# An antibody Fv against a bacterial putative acyl carrier protein

The starting design is an antibody Fv that sits across a helix and the adjoining loops of a putative acyl carrier protein from bacteria. The structures and effects described here come from a structural model, so they are plausible predictions that no experiment has checked.

Target sequence: MNAKSQPPVRETILRVLSDVVPNADTQAIKPDISFHDQIELDSIDFLRLMMSLEKELGVTIFDFDYPKLSTLKGCENYLTERATTAA

Starting design: VH: QVQLVQSGAEVKKPGSSVKVSCKASGGTDDNYLISWVRQAPGQGLEYLGYIALSKSFTNYNEKFKGRVTITADKSTSTAYMELSSLRSEDTAVYYCARIDIFTIADGYAMDVWGQGTMVTVSS VL: DVVMTQSPLSLPVTLGQPASISCRSSQSVLRSQGDTYLNWFQQRPGQSPRRLIYKMSNRASGVPDRFSGSGSGTDFTLKISRVEAEDVGVYYCMQSRHGPETFGQGTKLEIK

The two are predicted to dock like this:
Amino acid sequence: MNAKSQPPVRETILRVLSDVVPNADTQAIKPDISFHDQIELDSIDFLRLMMSLEKELGVTIFDFDYPKLSTLKGCENYLTERATTAA
Amino acid sequence: QVQLVQSGAEVKKPGSSVKVSCKASGGTDDNYLISWVRQAPGQGLEYLGYIALSKSFTNYNEKFKGRVTITADKSTSTAYMELSSLRSEDTAVYYCARIDIFTIADGYAMDVWGQGTMVTVSS
Amino acid sequence: DVVMTQSPLSLPVTLGQPASISCRSSQSVLRSQGDTYLNWFQQRPGQSPRRLIYKMSNRASGVPDRFSGSGSGTDFTLKISRVEAEDVGVYYCMQSRHGPETFGQGTKLEIK
């Protein structure tokens, strides 16, 4: 009886994003659209998002890969892959 | 407490390059940007760019893009700013300053400043 | 680039009297939820800048309560309720909302 369950990685990404941009409606984020195009997230905010995800998930995000993480789906794919290989 | 200690004054000829170092000490900081700001004699402050000290992630003021290179050595907690093709108008004190990116309450304002490095460009 | 314009550029003040410095931005520095990314720095003679006020009205640690910041979207004010001798220096506003970060020209505060 759990209609609101999310994948653990997506739940973490959205929670961290709400900490970085507290006024963003993270429930309305479209997974395939760049964060830049749907919320107020400047370059320092994005860097903070990346570094906060590294700390929270215990993974390394290489800065040359940052373009791959510009969307929610991109973050999920990258972080799921990195968490699986780190385990 | 955190301190930013910069390299010493430099005198350079036009057309050469200068590289200024900025060592963070008194704390361990994976969580900070080092920004670079300059001040020509008797003039105001001008932003050059920043680097995340624990990353190679940089951002530059477009006015200086192509002449300024900001790098870091994480093992020594040191950031570097290199300015090439120097001209007399590049004569200034160059400051590094820290931005704490995890304390959003600070509005990304520099909280700790280095002592400054005088760079003089003269024939 | 956001242009930051300060006035006055020179401010002679009698000890113990109030001082007021204005800063105007060429565009809004408000984030969408009410935080205003306008900051003030003090540079005493021969010293590095130090942070006084961040996000328009918040005093940095160790800054006396005689300093206050206020304003709205594009118009900002730094006030010193009673100027002391140690307040001599140049005051800069800086916006951190839009890259590149930009500074005002500075206001030189002097004791007359």
């Amino acid at each position: 009886m759990n209609a609101k369950s999310q994948p653990p990685v997506r739940e973490t990404i959205l929670r961290v994003l709400s900490d970085v941009v507290p006024n963003a409606d993270t429930q309305a984020i479209k997974p395939d659209i760049s964060f830049h195009d749907q919320i107020e997230l400047d370059s320092i905010d994005f860097l903070r998002l990346m570094m906060s995800l590294e700390k929270e998930l215990g993974v390394t995000i290489f800065d040359f890969d940052y373009p791959k993480l510009s969307t929610l789906k991109g973050c999920e794919n990258y972080l799921t892959e990195r968490a699986t290989t780190a385990a | 407490q955190v301190q930013l200690v910069q390299s010493g004054a430099e005198v350079k000829k036009p057309g050469s390059s200068v590289k200024v170092s900025c060592k963070a000490s008194g704390g361990t900081d994976d969580n900070y940007l080092i920004s670079w700001v300059r001040q020509a004699p008797g003039q105001g402050l001008e932003y050059l760019g920043y680097i995340a000290l624990s990353k190679s992630f940089t951002n530059y003021n477009e006015k200086f893009k192509g002449r300024v290179t900001i790098t870091a050595d994480k093992s020594t907690s040191t950031a570097y700013m290199e300015l090439s093709s120097l001209r007399s108008e590049d004569t200034a004190v160059y400051y590094c300053a820290r931005i704490d990116i995890f304390t959003i309450a600070d509005g990304y304002a520099m909280d700790v400043w280095g002592q400054g490095t005088m760079v003089t460009v003269s024939s | 680039d956001v242009v930051m314009t300060q006035s006055p550029l020179s401010l002679p003040v009698t000890l113990g009297q109030p001082a007021s410095i204005s800063c105007r931005s060429s565009q809004s520095v408000l984030r969408s939820q009410g935080d205003t990314y306008l900051n003030w720095f003090q540079q005493r003679p021969g010293q590095s800048p130090r942070r006084l006020i961040y996000k328009m009205s918040n005093r940095a640690s160790g800054v006396p309560d005689r300093f206050s910041g206020s304003g709205s979207g594009t118009d900002f004010t730094l006030k010193i309720s009673r100027v002391e001798a140690e307040d001599v220096g140049v005051y800069y506003c800086m916006q951190s909302r839009h890259g590149p970060e930009t500074f005002g020209q500075g206001t030189k505060l002097e004791i007359k």

Numbering is sequential along each chain. VH covers the exposed hydrophobic residues: VH L33, Y50 and Y108 surround target I44, VH F57 lies against target L47 and Y66, and VH I101 and F102 meet target M51. At one edge, VH K55 forms a salt bridge with target E54. VL faces an acidic patch, where VL R31 pairs with target D42 and D45, and VL R97 with target E40.

## The target helix and the acidic patch

Round 1 mutates Y to V at VH position 108, which is predicted to be tolerated. The tyrosine rests on target I44 and hydrogen bonds to target D45, whereas the short valine makes no lasting contact. VH I104 now reaches target I44, which may compensate. The starting design remains the parent sequence.

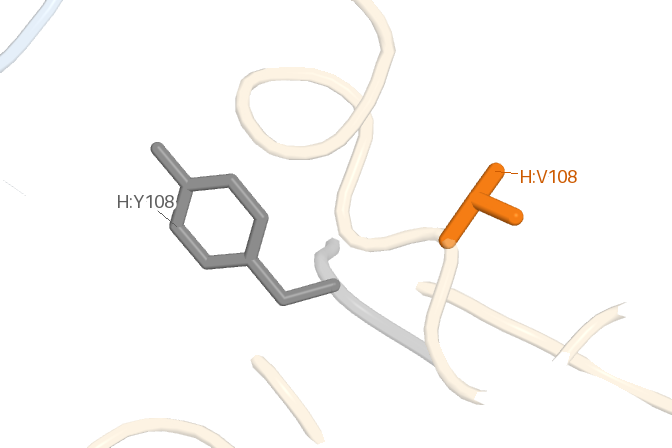
VH Y to V at position 108, with the old binder laid onto the new pose, the old side chain gray and the new one orange; target residues, blue in close-ups, are too distant to appear. Throughout, dashed lines are the polar contacts of just the one model drawn; the description keeps to bonds found in a majority of the models.

Round 2 combines F to I at VH position 57 with R to L at VL position 97. The modelled interface holds level, and the parent sequence stays. Isoleucine still covers target L47 and Y66 and adds D63, so an aliphatic group seems able to stand in for the ring. Leucine gives up the salt bridge to target E40 and only grazes D42, with no evident net cost to the pair.

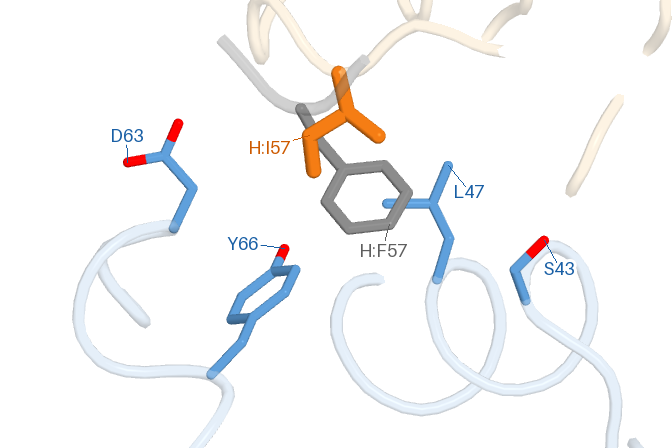
VH F to I at position 57, beside target S43, L47, D63 and Y66.

In round 3, Q to L at VL position 33 is predicted to be harmless. A faint contact with target N23 becomes an equally faint one with P22, so the added hydrophobicity probably has little to work on. The mutation is not kept.

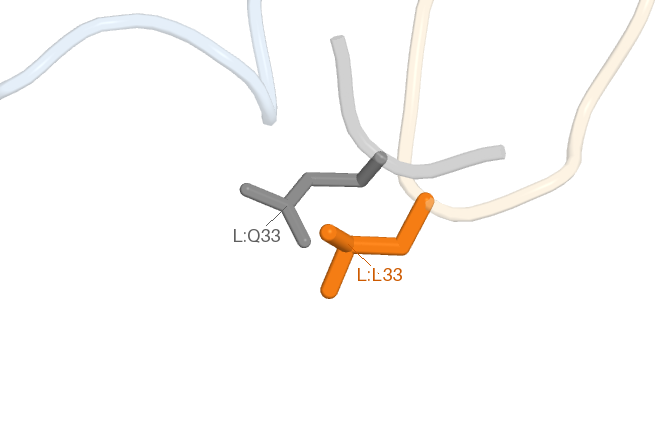
VL Q to L at position 33, with the old binder laid onto the new pose and no target residue near enough to draw.

Round 4 changes N to V at position 31, L to D at position 33 and F to G at position 57, all in VH. The set is predicted to be damaging and is dropped. In the parent sequence these residues respectively hydrogen bond to target K55, touch I44, and cover L47 and Y66. The variant cannot be placed reliably, but a charge beside target I44 and a missing side chain over L47 are plausible liabilities.

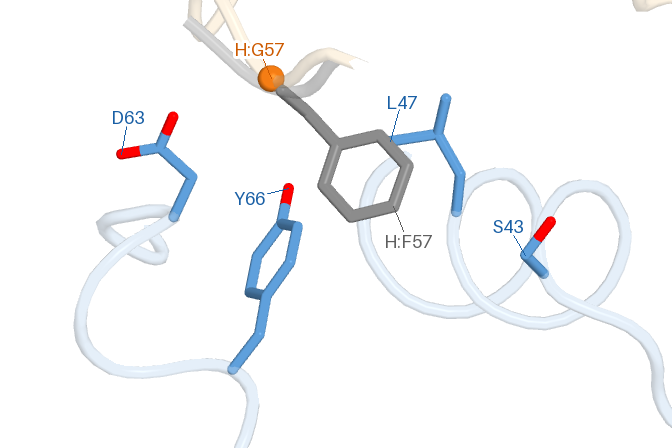
VH F to G at position 57, laid onto the earlier design's pose, with target S43, L47, D63 and Y66.

With A to D at VH position 52 and R to K at VL position 31 in round 5, predicted affinity falls. Again the model finds no dependable arrangement, leaving only the old contacts as a guide. The alanine sits at the edge of target L47, an unpromising place for a carboxylate. The arginine spans target D42 and D45, which lysine may do less well without the broad guanidinium group. Either mutation could be responsible.

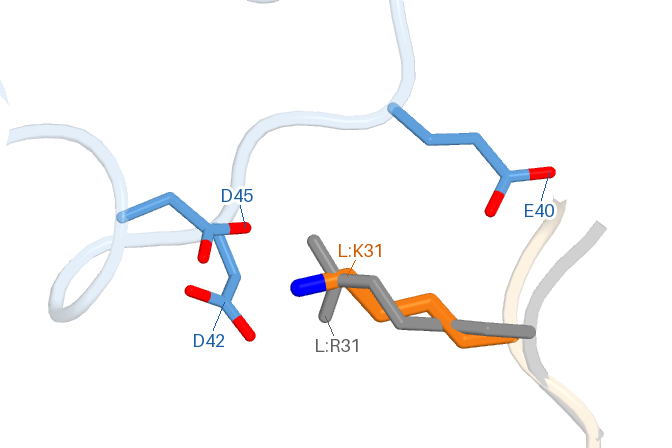
VL R to K at position 31, laid onto the earlier design's pose, with target E40, D42 and D45.

## The VL loops and their VH neighbours

Round 6 makes Q to N at VL position 33 and E to Y at VL position 101, and the modelled interface improves. The contacts at these sites do not explain why: before and after, VL position 33 only brushes target N23, and VL position 101 target I44. Removing a negative charge near a hydrophobic residue flanked by acids may help, though neither mutation is tested alone. Both enter the parent sequence.

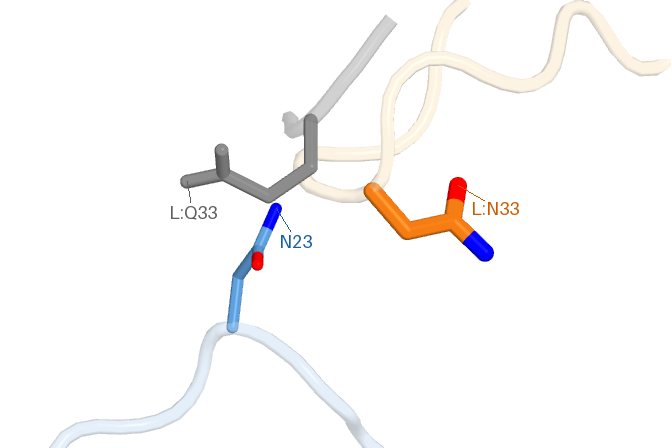
VL Q to N at position 33, near target N23.

Round 7 brings D to Y at VH position 30, Y to L at VH position 108 and Y to I at VL position 101. Together they are predicted to be harmful. VH L108 keeps target I44 but loses the tyrosine's contact with R48 and hydrogen bond to D45. The other mutations remove light touches on target M51 and I44. VH L33 also leaves target I44 and VH Y50 loses its bond to target S43, suggesting a general loosening.

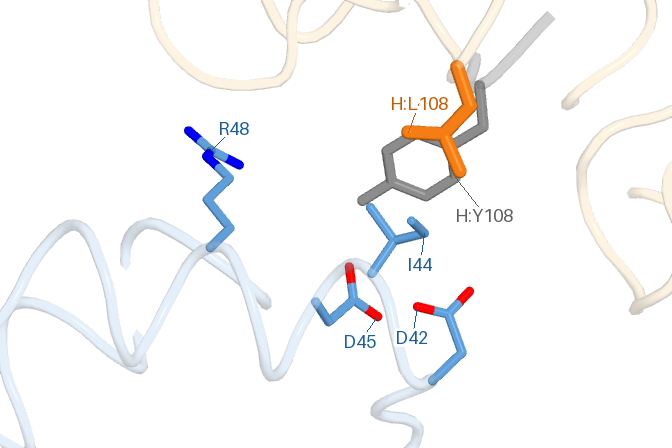
VH Y to L at position 108, with target D42, I44, D45 and R48.

In round 8, the mutations are L to M at VH position 33, I to Y at VH position 104 and S to H at VL position 32. Predicted affinity falls, and the variant's placement is too uncertain to read. In the parent sequence, VH L33 meets target I44, VH I104 has no stable partner, and VL S32 hydrogen bonds to target N23 and E40. Longer or bulkier side chains may crowd this arrangement.

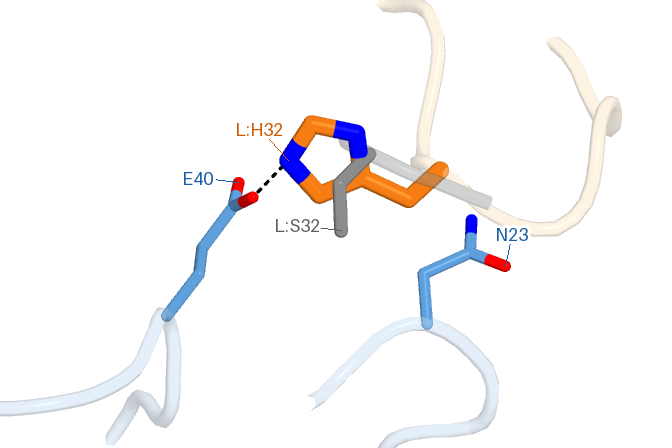
VL S to H at position 32, beside target N23 and E40.

Round 9 mutates G to E at VL position 99, which is predicted to be advantageous. Glycine offers no steady contact, while glutamate lies against target D42 and hydrogen bonds to the backbone and side chain of target S43. Carboxylates suit the exposed amides at the start of a helix. That fit apparently outweighs both the like charge of target D42 and the loss of contacts from VH K55 and S56 to target D63. The mutation is carried forward.

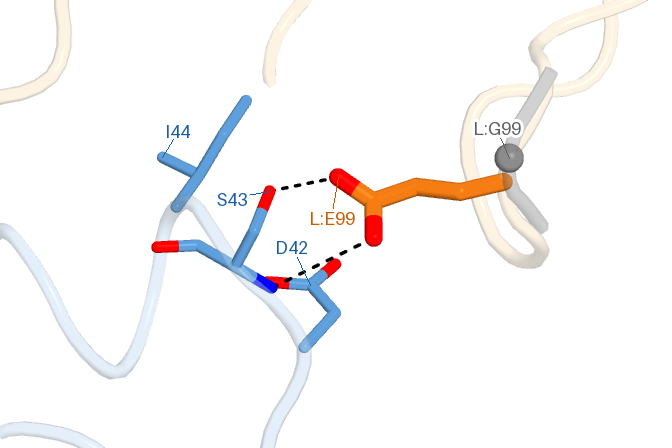
VL G to E at position 99, with target D42, S43 and I44.

Round 10 tries Y to R at VH position 108, R to S at VL position 31 and R to L at VL position 97. The modelled interface deteriorates. VH R108 forms salt bridges with target D42 and D45, but sits close to the positive target R48. Meanwhile, VL loses its arginine pairings with target D45 and E40, and the backbone of VL S32 lets go of target E40. The new charge seems not to make up for those removed.

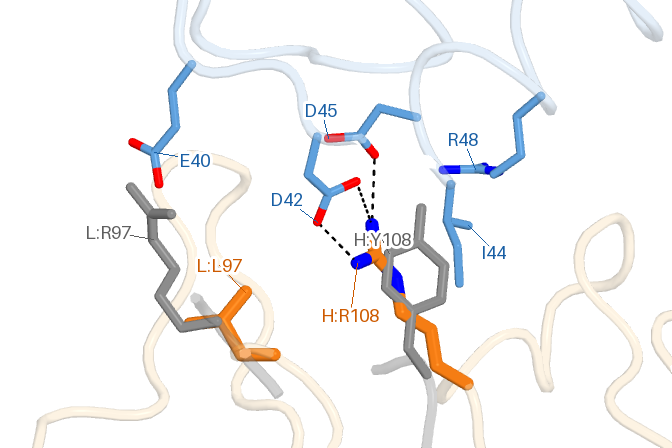
VH Y to R at position 108 and VL R to L at position 97, with target E40, D42, I44, D45 and R48.

## CDR-H3 and the target loops

In round 11, I to L at VH position 104 is predicted to be helpful. Isoleucine only skims target V20 and R48, whereas leucine settles against target P22. The side chains are the same size, so the gain probably comes from shape, with the branch lying farther from the backbone. VH L104 joins the parent sequence.

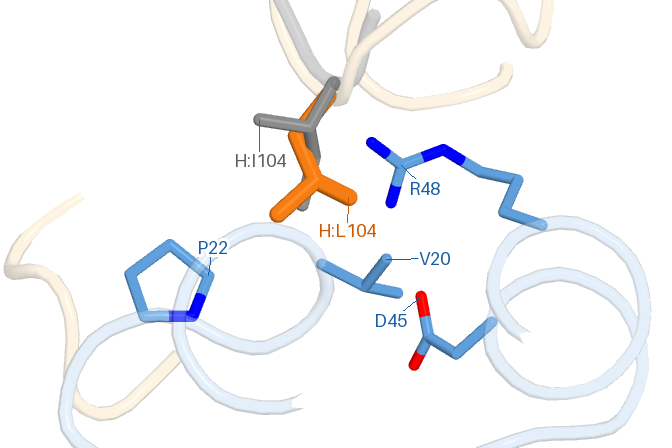
VH I to L at position 104, with target V20, P22, D45 and R48.

Round 12 changes T to Q at VH position 103, and predicted affinity falls. Threonine's marginal contact with target R48 disappears, and the neighbouring VH L104 comes off target P22. Although VL R31 gains a salt bridge to target D42, this does not suffice. The threonine may matter mainly for holding the loop in shape.

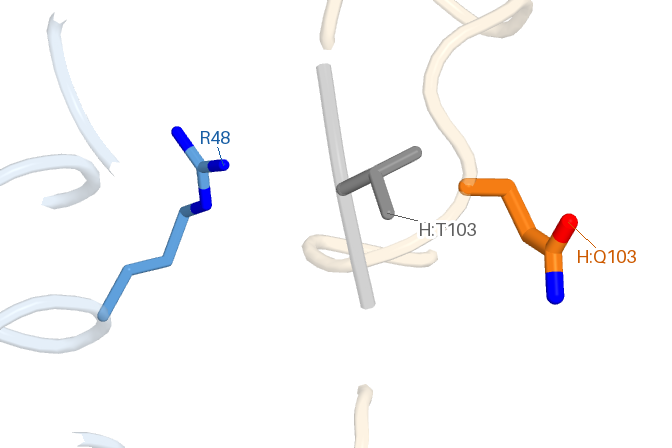
VH T to Q at position 103, near target R48.

Round 13 pairs S to R at VL position 32 with Y to E at VL position 101, a combination predicted to be damaging. Arginine trades serine's hydrogen bonds to target E40 for a salt bridge, and its backbone bonds to target N23. VL Y101 by now rests on target I44, which glutamate scarcely reaches. Losing that hydrophobic cover would fit round 6, but the arginine may share the blame.

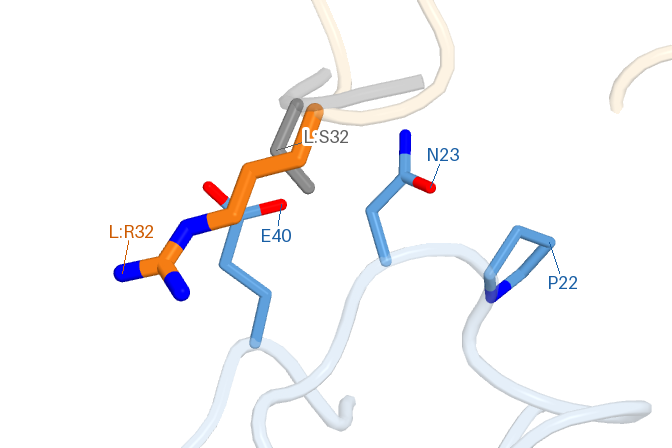
VL S to R at position 32, with target P22, N23 and E40.

Round 14 introduces N to H at VH position 59, Y to H at VH position 108 and S to R at VL position 32. The modelled interface deteriorates. VH H59 has less contact with target S43 than asparagine does, and VH H108 keeps target I44 but not D45 or R48. VL R32 lacks serine's side-chain bond to target E40. VL E99 also loses much of its hold on target D42 and S43, so the cost may be spread across the polar network.

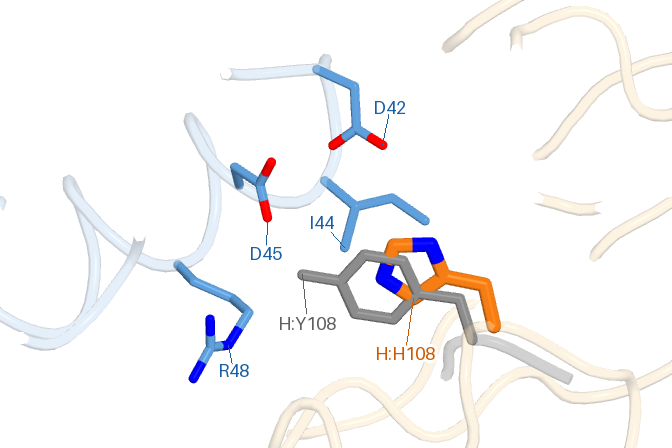
VH Y to H at position 108, with target D42, I44, D45 and R48.

## Around target I44 and L47

Round 15 makes L to I at position 33, S to P at position 56 and F to R at position 102, all in VH. Predicted affinity rises, and all are carried forward. Their own contacts hardly change: the first stays on target I44, while the others just graze target D63 and R48. Elsewhere, VH D30 meets target M51, VH A52 meets target L47 and VH Y50 bonds to the backbone of target S43, though VL R31 loses its bond to the backbone of target E40. The loops may be seated better, but no single mutation can take the credit.

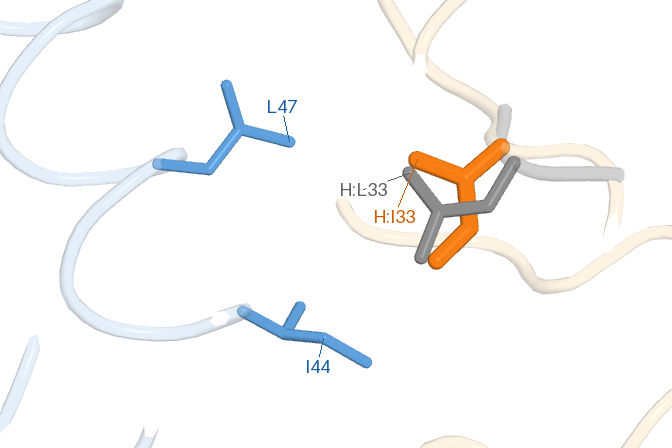
VH L to I at position 33, beside target I44 and L47.

In round 16, Y to K at VH position 108 and N to R at VL position 33 are together predicted to be severely damaging. Lysine pairs with target D42 and D45 but gives up the tyrosine's contacts with target R48, while arginine lies closer on target P22 and N23. VL R31 loses target D42, perhaps through competition with the lysine, and the contacts just gained by VH Y50 and A52 vanish. New salt bridges evidently need not mean a better interface.

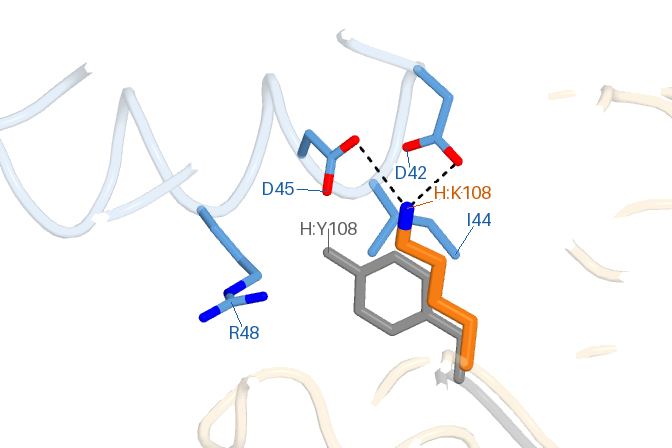
VH Y to K at position 108, with target D42, I44, D45 and R48.

Round 17 mutates F to Y at VH position 57, leaving predicted affinity about the same. Either ring covers target L47 and Y66, and the hydroxyl finds no new partner. The parent sequence keeps phenylalanine.

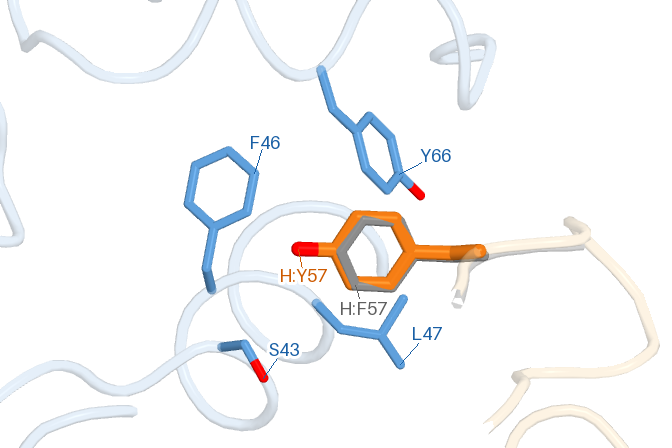
VH F to Y at position 57, with target S43, F46, L47 and Y66.

In round 18, I to L at VH position 101 is predicted to be harmful. Leucine retains target L47 and R48, including the backbone hydrogen bond, but no longer reaches I44. VH D30 also loses target M51, VH Y50 its bond to the backbone of target I44, and VL R31 its bridge to target D42. Isoleucine's branch near the backbone seems to fit this central site better.

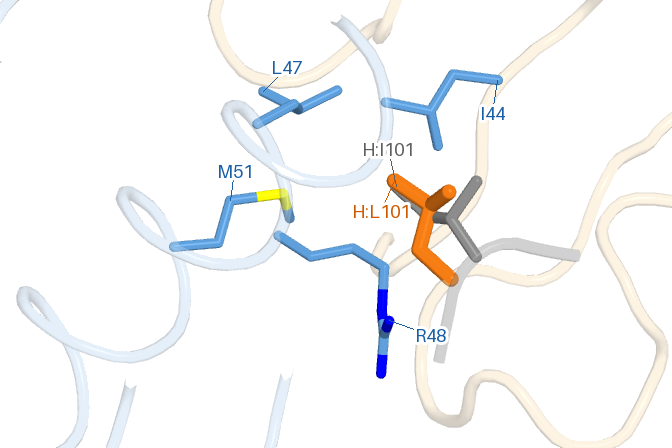
VH I to L at position 101, with target I44, L47, R48 and M51.

## The whole interface

The best design is the parent sequence from round 15, with a modelled interface far better than that of the start. It carries I33, P56, R102 and L104 in VH, and N33, E99 and Y101 in VL.

Final design: VH: QVQLVQSGAEVKKPGSSVKVSCKASGGTDDNYIISWVRQAPGQGLEYLGYIALSKPFTNYNEKFKGRVTITADKSTSTAYMELSSLRSEDTAVYYCARIDIRTLADGYAMDVWGQGTMVTVSS VL: DVVMTQSPLSLPVTLGQPASISCRSSQSVLRSNGDTYLNWFQQRPGQSPRRLIYKMSNRASGVPDRFSGSGSGTDFTLKISRVEAEDVGVYYCMQSRHEPYTFGQGTKLEIK

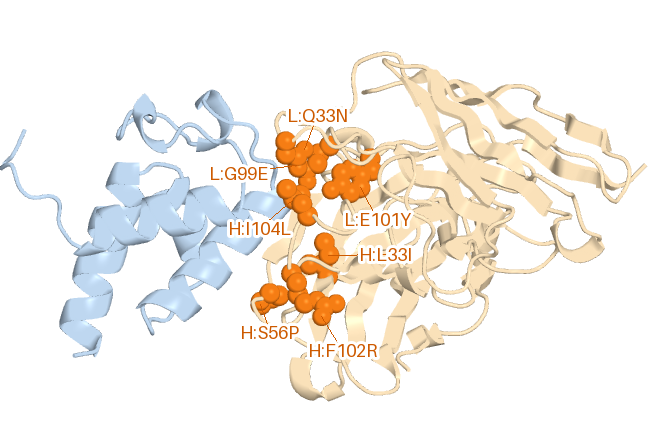
The final complex, with the target pale blue, the binder pale orange and side chains that differ from the start as orange spheres.

The predictions favor close hydrophobic cover of target I44 and L47, supplied by VH I33, Y50, A52 and I101 and by VL Y101. Branching matters, with isoleucine preferred at VH position 101 and leucine at VH position 104, next to a retained T103. VH position 57 accepts either phenylalanine or tyrosine, and apparently isoleucine.

Around this centre, they favor well-placed polar groups: glutamate at VL position 99 for target S43 and, on less direct evidence, VL R31 for target D42 and D45 and VL S32 for target E40. Tyrosine at VH position 108 serves target I44, D45 and R48 at once, although valine is tolerated there in the starting design.

The predictions disfavor combinations that put acids beside the hydrophobic centre, strip the side chain from VH position 57, enlarge VL position 32, or place a positive charge at VH position 108. Each of these warnings rests on mutations made together, so it is less certain than the preferences shown by single mutations.